The binder covers a patch of the DUF5606 domain-containing protein from Aestuariivivens sediminis where hydrophobic side chains on strands lie among polar loops and charged helical residues. It is a 64-residue minibinder that lays its first helix across this patch, with its second helix alongside.

Target sequence: MSLEKVLAISGKPGLYRLITQTRSGFVAESLIDKKRLSVRIQQNVSLLSEIAVYTLKEEVPLKQVFENIRNKENGAKTTVKPKDSKDKLEEYFFEVLPDYDEDRVYASDIKKIIQWYNLLHEHNMLDGLDTEIPADTISDEEE

Starting binder: NDDDRRLLELHPQAMFFLYLVRLAIEKYTKAGLEPDADFYDYIRMALDLYFKKIEMMREIIRNQ

Predicted complex (target, then binder):
Amino acid sequence: MSLEKVLAISGKPGLYRLITQTRSGFVAESLIDKKRLSVRIQQNVSLLSEIAVYTLKEEVPLKQVFENIRNKENGAKTTVKPKDSKDKLEEYFFEVLPDYDEDRVYASDIKKIIQWYNLLHEHNMLDGLDTEIPADTISDEEE
Amino acid sequence: NDDDRRLLELHPQAMFFLYLVRLAIEKYTKAGLEPDADFYDYIRMALDLYFKKIEMMREIIRNQ
Repeated sequence: MSLEKVLAISGKPGLYRLITQTRSGFVAESLIDKKRLSVRIQQNVSLLSEIAVYTLKEEVPLKQVFENIRNKENGAKTTVKPKDSKDKLEEYFFEVLPDYDEDRVYASDIKKIIQWYNLLHEHNMLDGLDTEIPADTISDEEE
Repeated sequence: NDDDRRLLELHPQAMFFLYLVRLAIEKYTKAGLEPDADFYDYIRMALDLYFKKIEMMREIIRNQ
């Protein structure tokens, strides 16, 4: 549906889905291997829906970057591979986000974004990127 | 530079703690539970961590 419950956990590969809260943290499920782990609340965890990418103007939500990749690839996996050279990754990303800030967005960031896109694609989690919040929320008010 | 990248990393980390606060409130409201010690302990932990991230961001901005 949306990226609302998708997590990036520092020091751990791939992406996670939030399952439930525990007394002192939460349970997450790896999108790669479906294994569940208990995560302590103190761990550095990023809410994927709040991640942004620097441009020469204003930063752009990662959701928008994924939409741009999906449009470029016609809903398929990326034509560039994460293992490709820095130059190739940067050329690809320039086509995805022409205004991106080369001084603040590194090839390693581009590699991670591509890996995340392909992982989310494999799990059909990109289908709702361009839709509004589900019917139980009103689009003109969030809380 | 490293400061700009750090700010970009800290924001989604801070927002995750607010998301956990929201989920805890929703869980108790949905279950019809009155706030208890476990609820308040969880909220306090999450908010302490949230404000820690916010202060780190403020220090970076202040030193720019």

All structures here are computer models, and their effects on binding are predicted rather than measured. Each step mutates the binder and is compared with the best design so far, initially the starting sequence.

## Step 1: Positions 9, 19 and 22

Is a variant with Glu9Ser, Tyr19Phe and Arg22Ile worth making for tighter binding? No, it is predicted to bind far worse. On the first helix, Tyr19 rests against the target's Glu4, Leu18 and Leu47, while Arg22 forms a salt bridge with that same Glu4. Phenylalanine keeps only the Leu47 contact, and isoleucine finds no steady partner. Position 9 only grazes the target either way. The binder also shifts, and its Asp4 loses several contacts. Removing the polar groups facing the glutamate may matter, but the three effects cannot be separated.

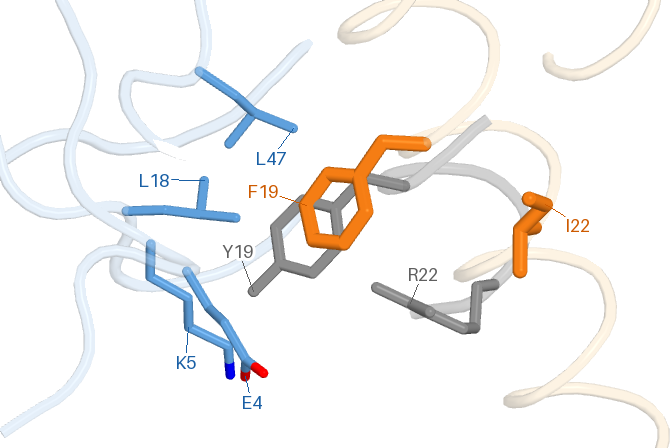
Tyr19Phe and Arg22Ile near the target's Glu4, Leu18 and Leu47, with old side chains in gray, new ones in orange and target residues in blue. Each close-up shows one of several predicted models, with close polar atoms joined by dashes; some don't hold up in repeat predictions, and the text doesn't count them.

## Step 2: Position 20

Does Leu20Phe leave the binder with less affinity? Yes, far less in the prediction. Leu20, on the first helix, packs against the target's Ile41 and hydrogen-bonds through its backbone to Gln21. Phenylalanine keeps both and adds packing against the target's Gln21, Gly25 and Phe26. Yet the binder's Tyr42 stops packing on that glycine, and its Arg5 and His11 each lose a hydrogen bond. The larger ring may crowd a space the two helices share.

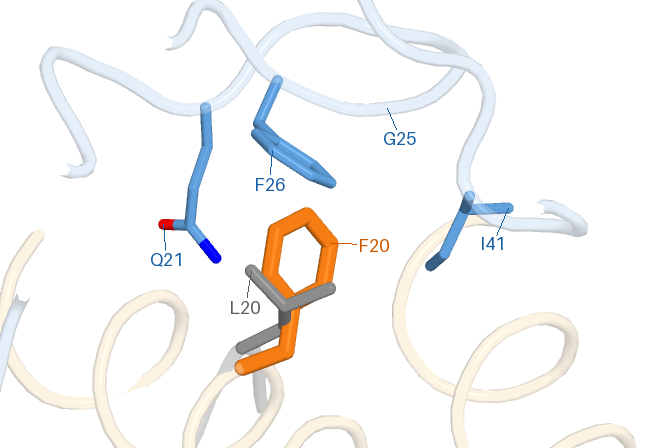
Leu20Phe beside the target's Gln21, Gly25, Phe26 and Ile41.

## Step 3: Position 42

How does Tyr42Lys rate as a change to binding? Harmful, by the prediction. From the second helix, Tyr42 lies against the target's Gln21, Arg23, Gly25 and Ile41 and hydrogen-bonds to the Gly25 backbone. Lysine engages only Gln21, and the binder's Phe16 and Leu20 lose some contacts too. A flexible chain probably cannot cover this surface as a broad ring does.

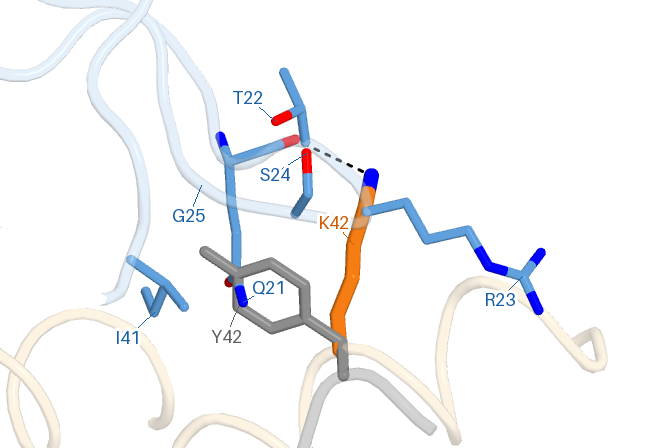
Tyr42Lys with the target's Gln21, Arg23, Gly25 and Ile41.

## Step 4: Positions 5, 16 and 20

Would Arg5Trp, Phe16Ile and Leu20Asn together be worth synthesizing? No, the predicted binding is far worse. No reliable bound arrangement emerges, so only the old contacts can be read. Arg5 pairs with the target's Asp109, Phe16 sits among the target's Leu7, Phe26, Val45 and Leu47, and Leu20 covers its Ile41. Losing a charge pair while shrinking one hydrophobic side chain and making another polar may be too much at once.

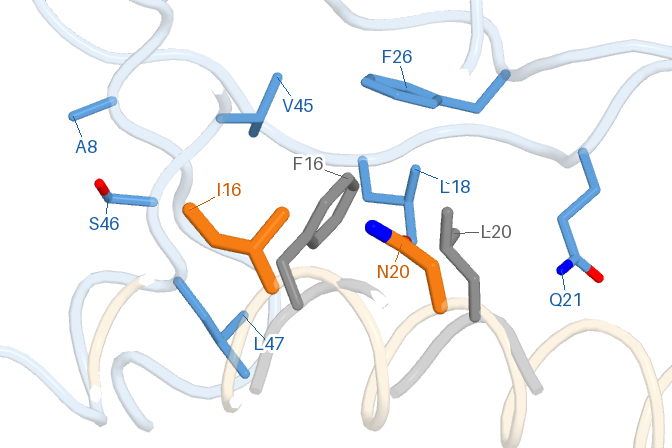
Phe16Ile and Leu20Asn, laid onto the earlier design's pose, near the target's Phe26, Val45 and Leu47.

## Step 5: Position 53

Does the Lys53Asn variant retain less affinity? Yes, it is expected to retain less. Lys53 reaches from the second helix to hydrogen-bond with the target's Asn44, whereas asparagine makes no lasting contact. The binder's Arg5 also loses a hydrogen bond. Asparagine is polar, but it seems too short for this gap.

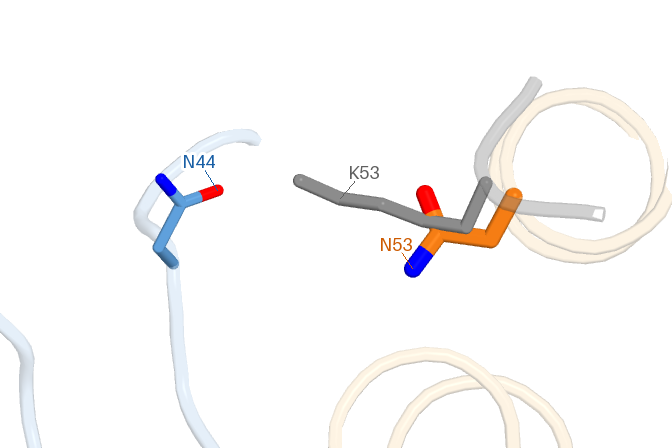
Lys53Asn and the target's Asn44.

## Step 6: Position 8

What does Leu8Asn do for binding? It is predicted to help. Leu8, early in the first helix, packs against the target's Ala52 and Tyr54. Asparagine stays against the tyrosine and hydrogen-bonds to the Ala52 backbone, which a leucine side chain cannot do. Satisfying that backbone group plausibly outweighs the loss of the salt bridge between the binder's Arg22 and the target's Glu4. This variant becomes the best design so far, and Asn8 is carried forward.

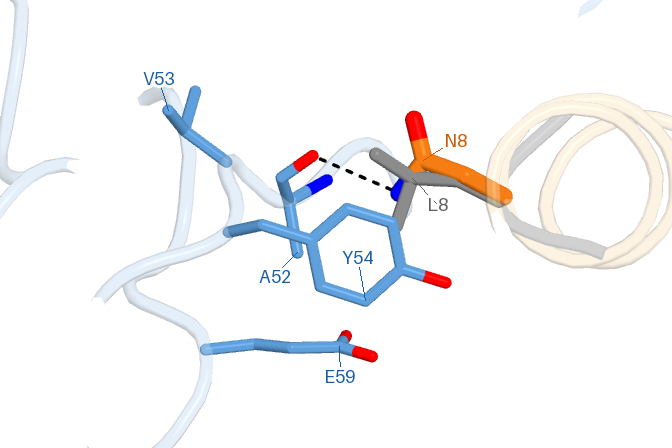
Leu8Asn next to the target's Ala52 and Tyr54.

## Step 7: Position 45

If tighter binding is the goal, is Met45Gln worth making? Probably not, as predicted binding is about the same. Methionine and glutamine both rest against the target's Ile41 from the second helix, and their similar length may be all this contact needs. The binder's Tyr19 and Arg22 regain contact with the target's Glu4 without a clear benefit. Met45 stays at this step.

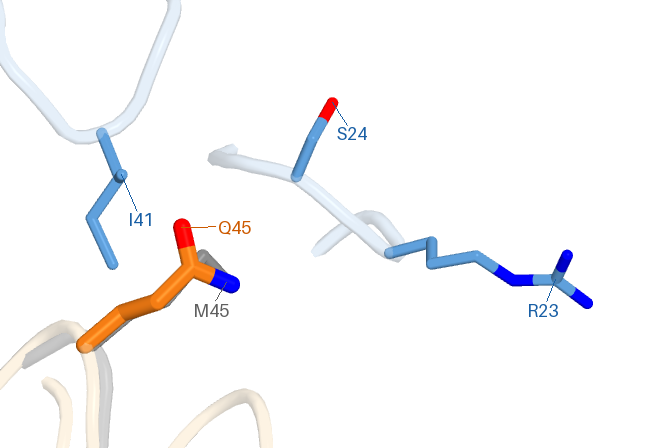
Met45Gln near the target's Arg23, Ser24 and Ile41.

## Step 8: Positions 17, 24 and 45

Do Phe17Asn, Ala24Glu and Met45Gln together cost affinity? No, the variant is predicted to hold more. Phe17 packs on the target's Ile41, which asparagine only brushes, while Gln45 maintains its contact there. Farther along the first helix, Ala24 bonds to the target's Gln21 through its backbone, and glutamate offers a side-chain hydrogen bond instead. A backbone bond to that glutamine also moves from the binder's Leu20 to its Leu23.

Since Met45Gln alone looks neutral, the gain probably involves the other two mutations, though neither is tested separately. All three are carried forward with Asn8 in the best design so far.

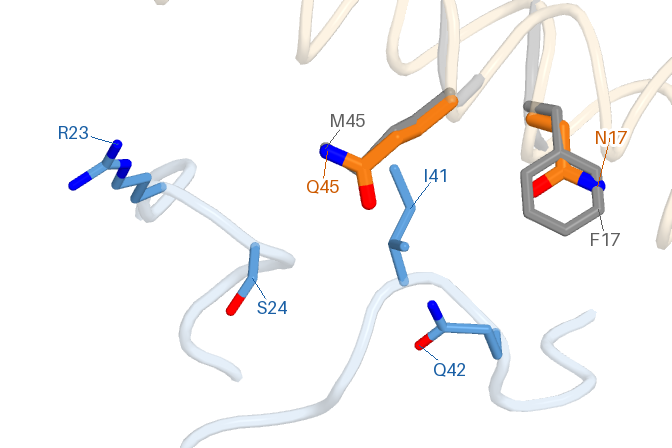
Met45Gln and Phe17Asn around the target's Ser24, Ile41 and Gln42.

## Step 9: Position 13

How should Gln13Arg be rated? Very harmful to binding, according to the model. Gln13, midway along the first helix, packs on the target's Asn44 and Ser46. Arginine keeps both and adds Val45, so the local contacts do not explain the drop. Farther away, the binder's Asn1 and Asp4 lose packing against the target's Arg104, and Asp4 against its Tyr54. The bulkier side chain may unseat the start of the helix.

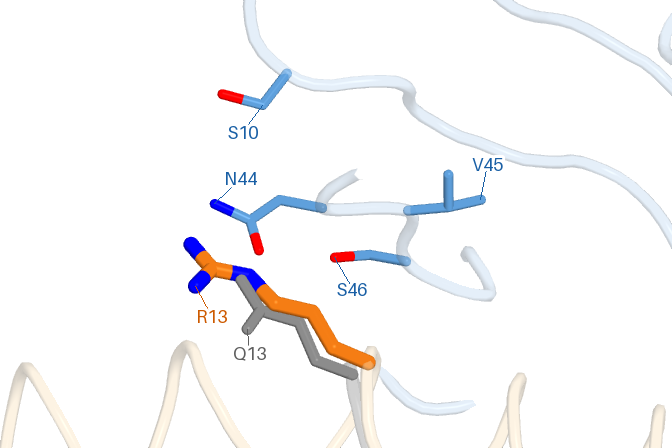
Gln13Arg with the target's Asn44, Val45 and Ser46.

## Step 10: Positions 13, 24 and 53

Is there a case for synthesizing Gln13Leu with Glu24Leu and Lys53Glu? No, binding is expected to be far weaker. The model cannot place this variant with confidence. Leucine side chains cannot hydrogen-bond where Gln13 meets the target's Asn44 and Ser46, or where Glu24 meets its Gln21. Glutamate reverses the charge of Lys53, another partner of that asparagine. Any of these could contribute.

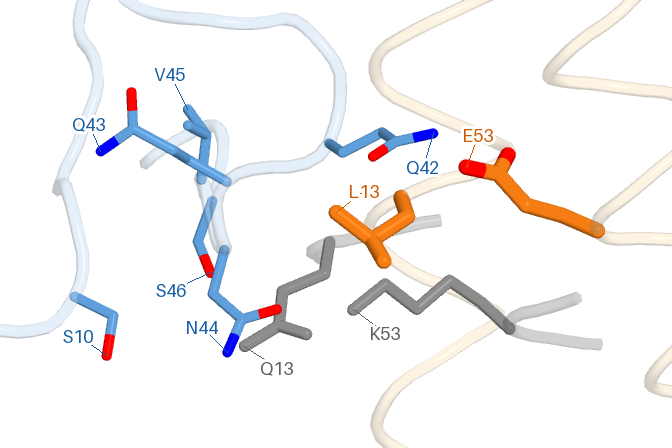
Gln13Leu and Lys53Glu near the target's Gln42, Asn44 and Ser46.

## Step 11: Position 12

Does Pro12Ile lower affinity? Yes, the computed binding is weaker. Pro12, within the first helix, nestles against the target's Ser46, Glu50 and Ile51 and makes a backbone-to-backbone hydrogen bond with its Leu47. Isoleucine keeps only Ser46 and Ile51, and the binder's Asn1 and Asp4 lose contacts. Proline is often unwelcome in helices, but here its compact ring may let the two backbones approach closely.

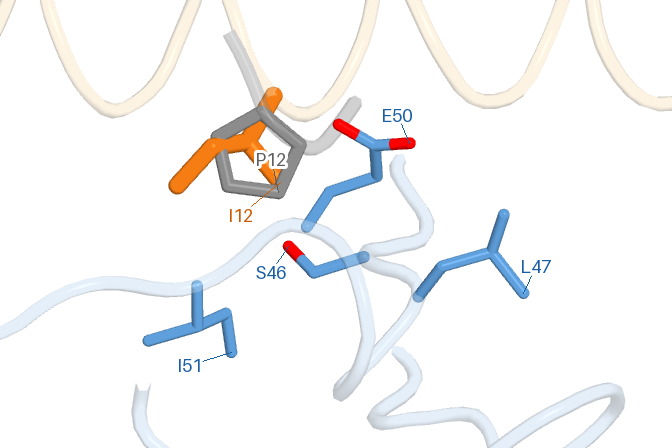
Pro12Ile against the target's Ser46, Leu47, Glu50 and Ile51.

## Step 12: Position 20

What is the verdict on Leu20Tyr? It is predicted to harm binding. Leu20 now packs on the target's Phe26 and Ile41. Tyrosine also reaches the target's Gln21 and Gly25, hydrogen-bonding to the glycine backbone. The binder's Tyr42 loses those very contacts and bonds to the backbone of the target's Arg23 instead. As in step 2, a ring at position 20 appears to compete with its neighbor.

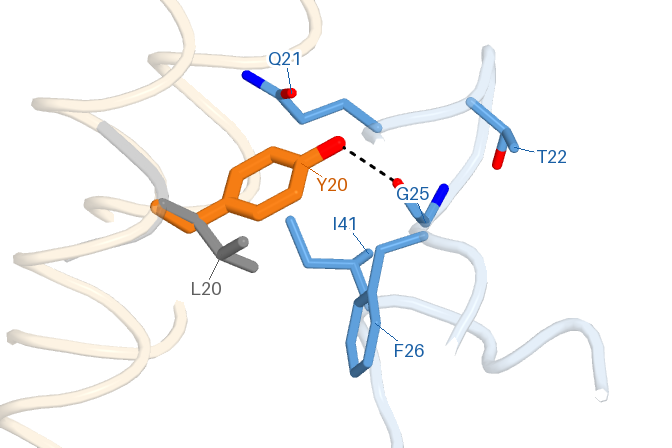
Leu20Tyr among the target's Gln21, Gly25, Phe26 and Ile41.

## Step 13: Positions 5, 20 and 45

Would a binder carrying Arg5Glu, Leu20Asn and Gln45Arg repay synthesis? No, it is modelled as binding far worse, with no dependable placement on the target. Arg5 packs on the target's Tyr106, hydrogen-bonds to its Arg104 backbone and pairs with its Asp109, which would tend to repel glutamate. The other mutations put a small amide and a positive charge beside the target's hydrophobic Ile41. Their individual costs remain unknown.

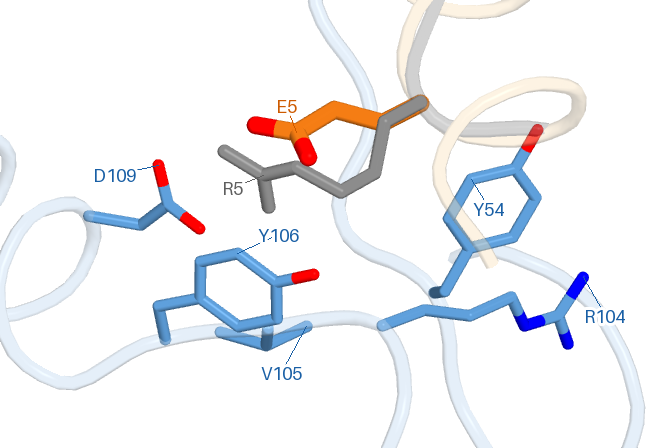
Arg5Glu, laid onto the earlier design's pose, near the target's Arg104, Tyr106 and Asp109.

## Step 14: Positions 9, 42 and 53

Is affinity lower with Glu9Pro, Tyr42Phe and Lys53Leu? Yes, much lower in the model. Phenylalanine keeps most of the packing of Tyr42 but loses the target's Arg23 and, lacking a hydroxyl, the bond to its Gly25. Leu53 trades a hydrogen bond to the target's Asn44 for packing on its Gln43. Pro9 gives up a faint contact and may distort the first helix. The binder shifts, and its new contacts evidently fail to compensate, though no single mutation can be blamed.

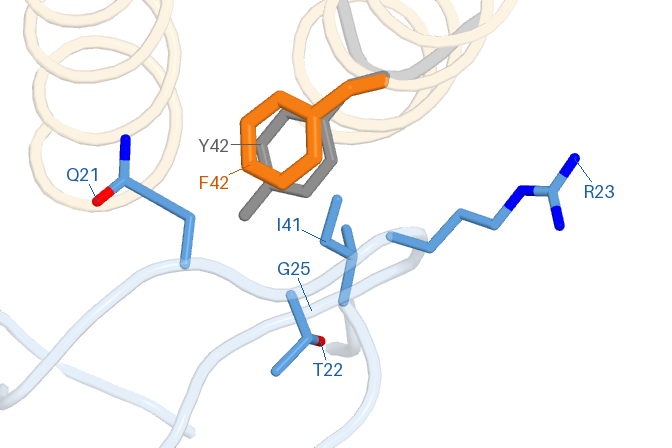
Tyr42Phe beside the target's Gln21, Arg23, Gly25 and Ile41.

## Step 15: Position 12

How does Pro12Met rate? Strongly harmful to predicted binding. Of the proline's partners on the target, methionine retains only Ile51, losing Ser46, Glu50 and the backbone bond to Leu47. The binder's Asn1 and Asp4 again lose contacts. Together with step 11, this suggests that the site has little room for a larger side chain, even a flexible one.

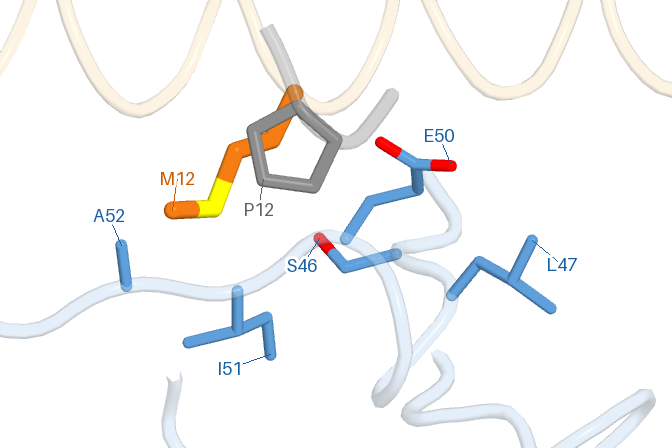
Pro12Met with the target's Ser46, Leu47, Glu50 and Ile51.

## Step 16: Positions 5, 13 and 19

Are Arg5Leu, Gln13Asn and Tyr19Glu worth making together? No, the prediction is for far poorer binding. The bound position is too uncertain to show new contacts. Leucine cannot replace the salt bridge of Arg5, and asparagine has less reach than Gln13. Glutamate puts a charge where the Tyr19 ring covers the target's Leu18 and Leu47. Each change along this helix is a plausible contributor.

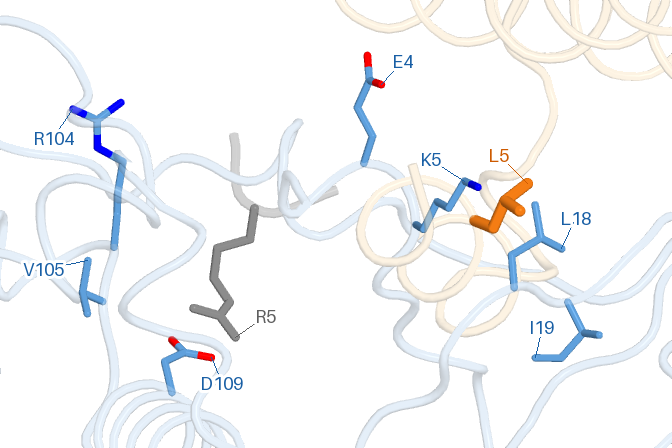
Arg5Leu, laid onto the earlier design's pose, with target residues including Arg104, Val105 and Asp109.

## Step 17: Positions 12, 45 and 53

Does combining Pro12Arg, Gln45Trp and Lys53Ser weaken binding? Yes, greatly, by the prediction, and no convincing complex emerges. Arginine is large for the site of Pro12, tryptophan adds bulk where Gln45 meets the target's Ile41, and serine probably cannot reach the target's Asn44. Earlier single mutations cast suspicion on positions 12 and 53, but these particular substitutions are not isolated.

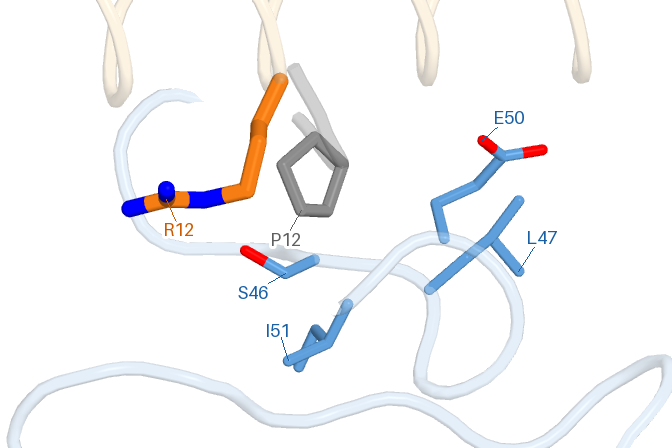
Pro12Arg near the target's Ser46, Leu47, Glu50 and Ile51.

## Step 18: Position 20

How does Leu20Phe rate now that the binder carries the mutations from steps 6 and 8? It is again predicted to be harmful, though by less than in step 2. The ring keeps the target's Phe26 and adds its Gln21 and Gly25, but leaves Ile41. The binder's Leu23 loses its backbone bond to that glutamine, and its Asp38 loses a salt bridge with the target's Arg23. Extra bulk again seems to disturb nearby interactions.

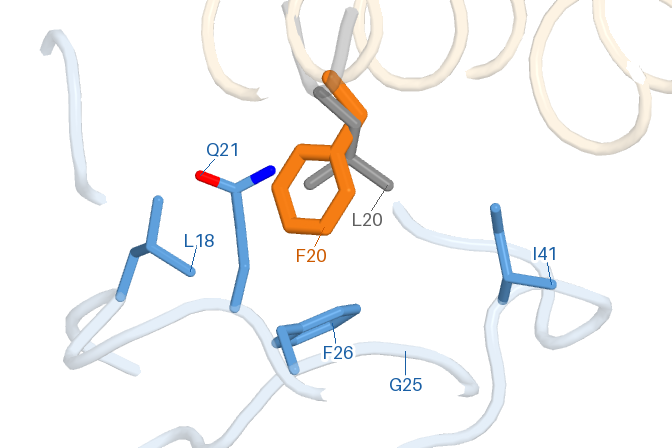
Leu20Phe with the target's Leu18, Gln21, Gly25, Phe26 and Ile41.

## What the predictions favor

The best design overall comes from step 8 and carries Leu8Asn, Phe17Asn, Ala24Glu and Met45Gln. It is predicted to bind far better than the starting design, with a confidently modelled interface.

Final binder: NDDDRRLNELHPQAMFNLYLVRLEIEKYTKAGLEPDADFYDYIRQALDLYFKKIEMMREIIRNQ

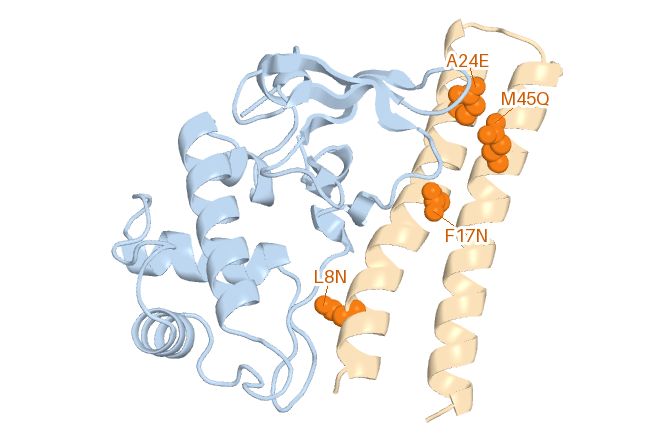
The final complex, with the target in pale blue, the binder in pale orange and side chains that differ from the start as orange spheres.

At the center of the interface, the predictions favor a close fit: compact Pro12 beside the target's Leu47 backbone, Gln13 against its Asn44 and Ser46, and medium-sized, hydrophobic Leu20 over its Phe26 and Ile41. The binder's Phe16 and Tyr19 cover the target's hydrophobic strands, although neither is mutated alone.

Around that center, the models favor polar groups that reach a partner. These include Asn8 at the target's Ala52 backbone, the ring and hydroxyl of Tyr42 at its Gly25, and long Lys53 at its Asn44. The binder's Asp4, Arg5, Arg22 and Asp38 pair with the target's Arg104, Asp109, Glu4 and Arg23, respectively, though their separate contributions are untested. Binder position 45 accepts methionine or glutamine, and Asn17 and Glu24 are supported only as part of a combination.

The predictions argue against larger side chains at binder position 12, arginine at 13, aromatic rings at 20, lysine at 42 and a short side chain at 53. On this surface, a mutation that adds contacts of its own often costs others elsewhere, so judge it across the whole interface.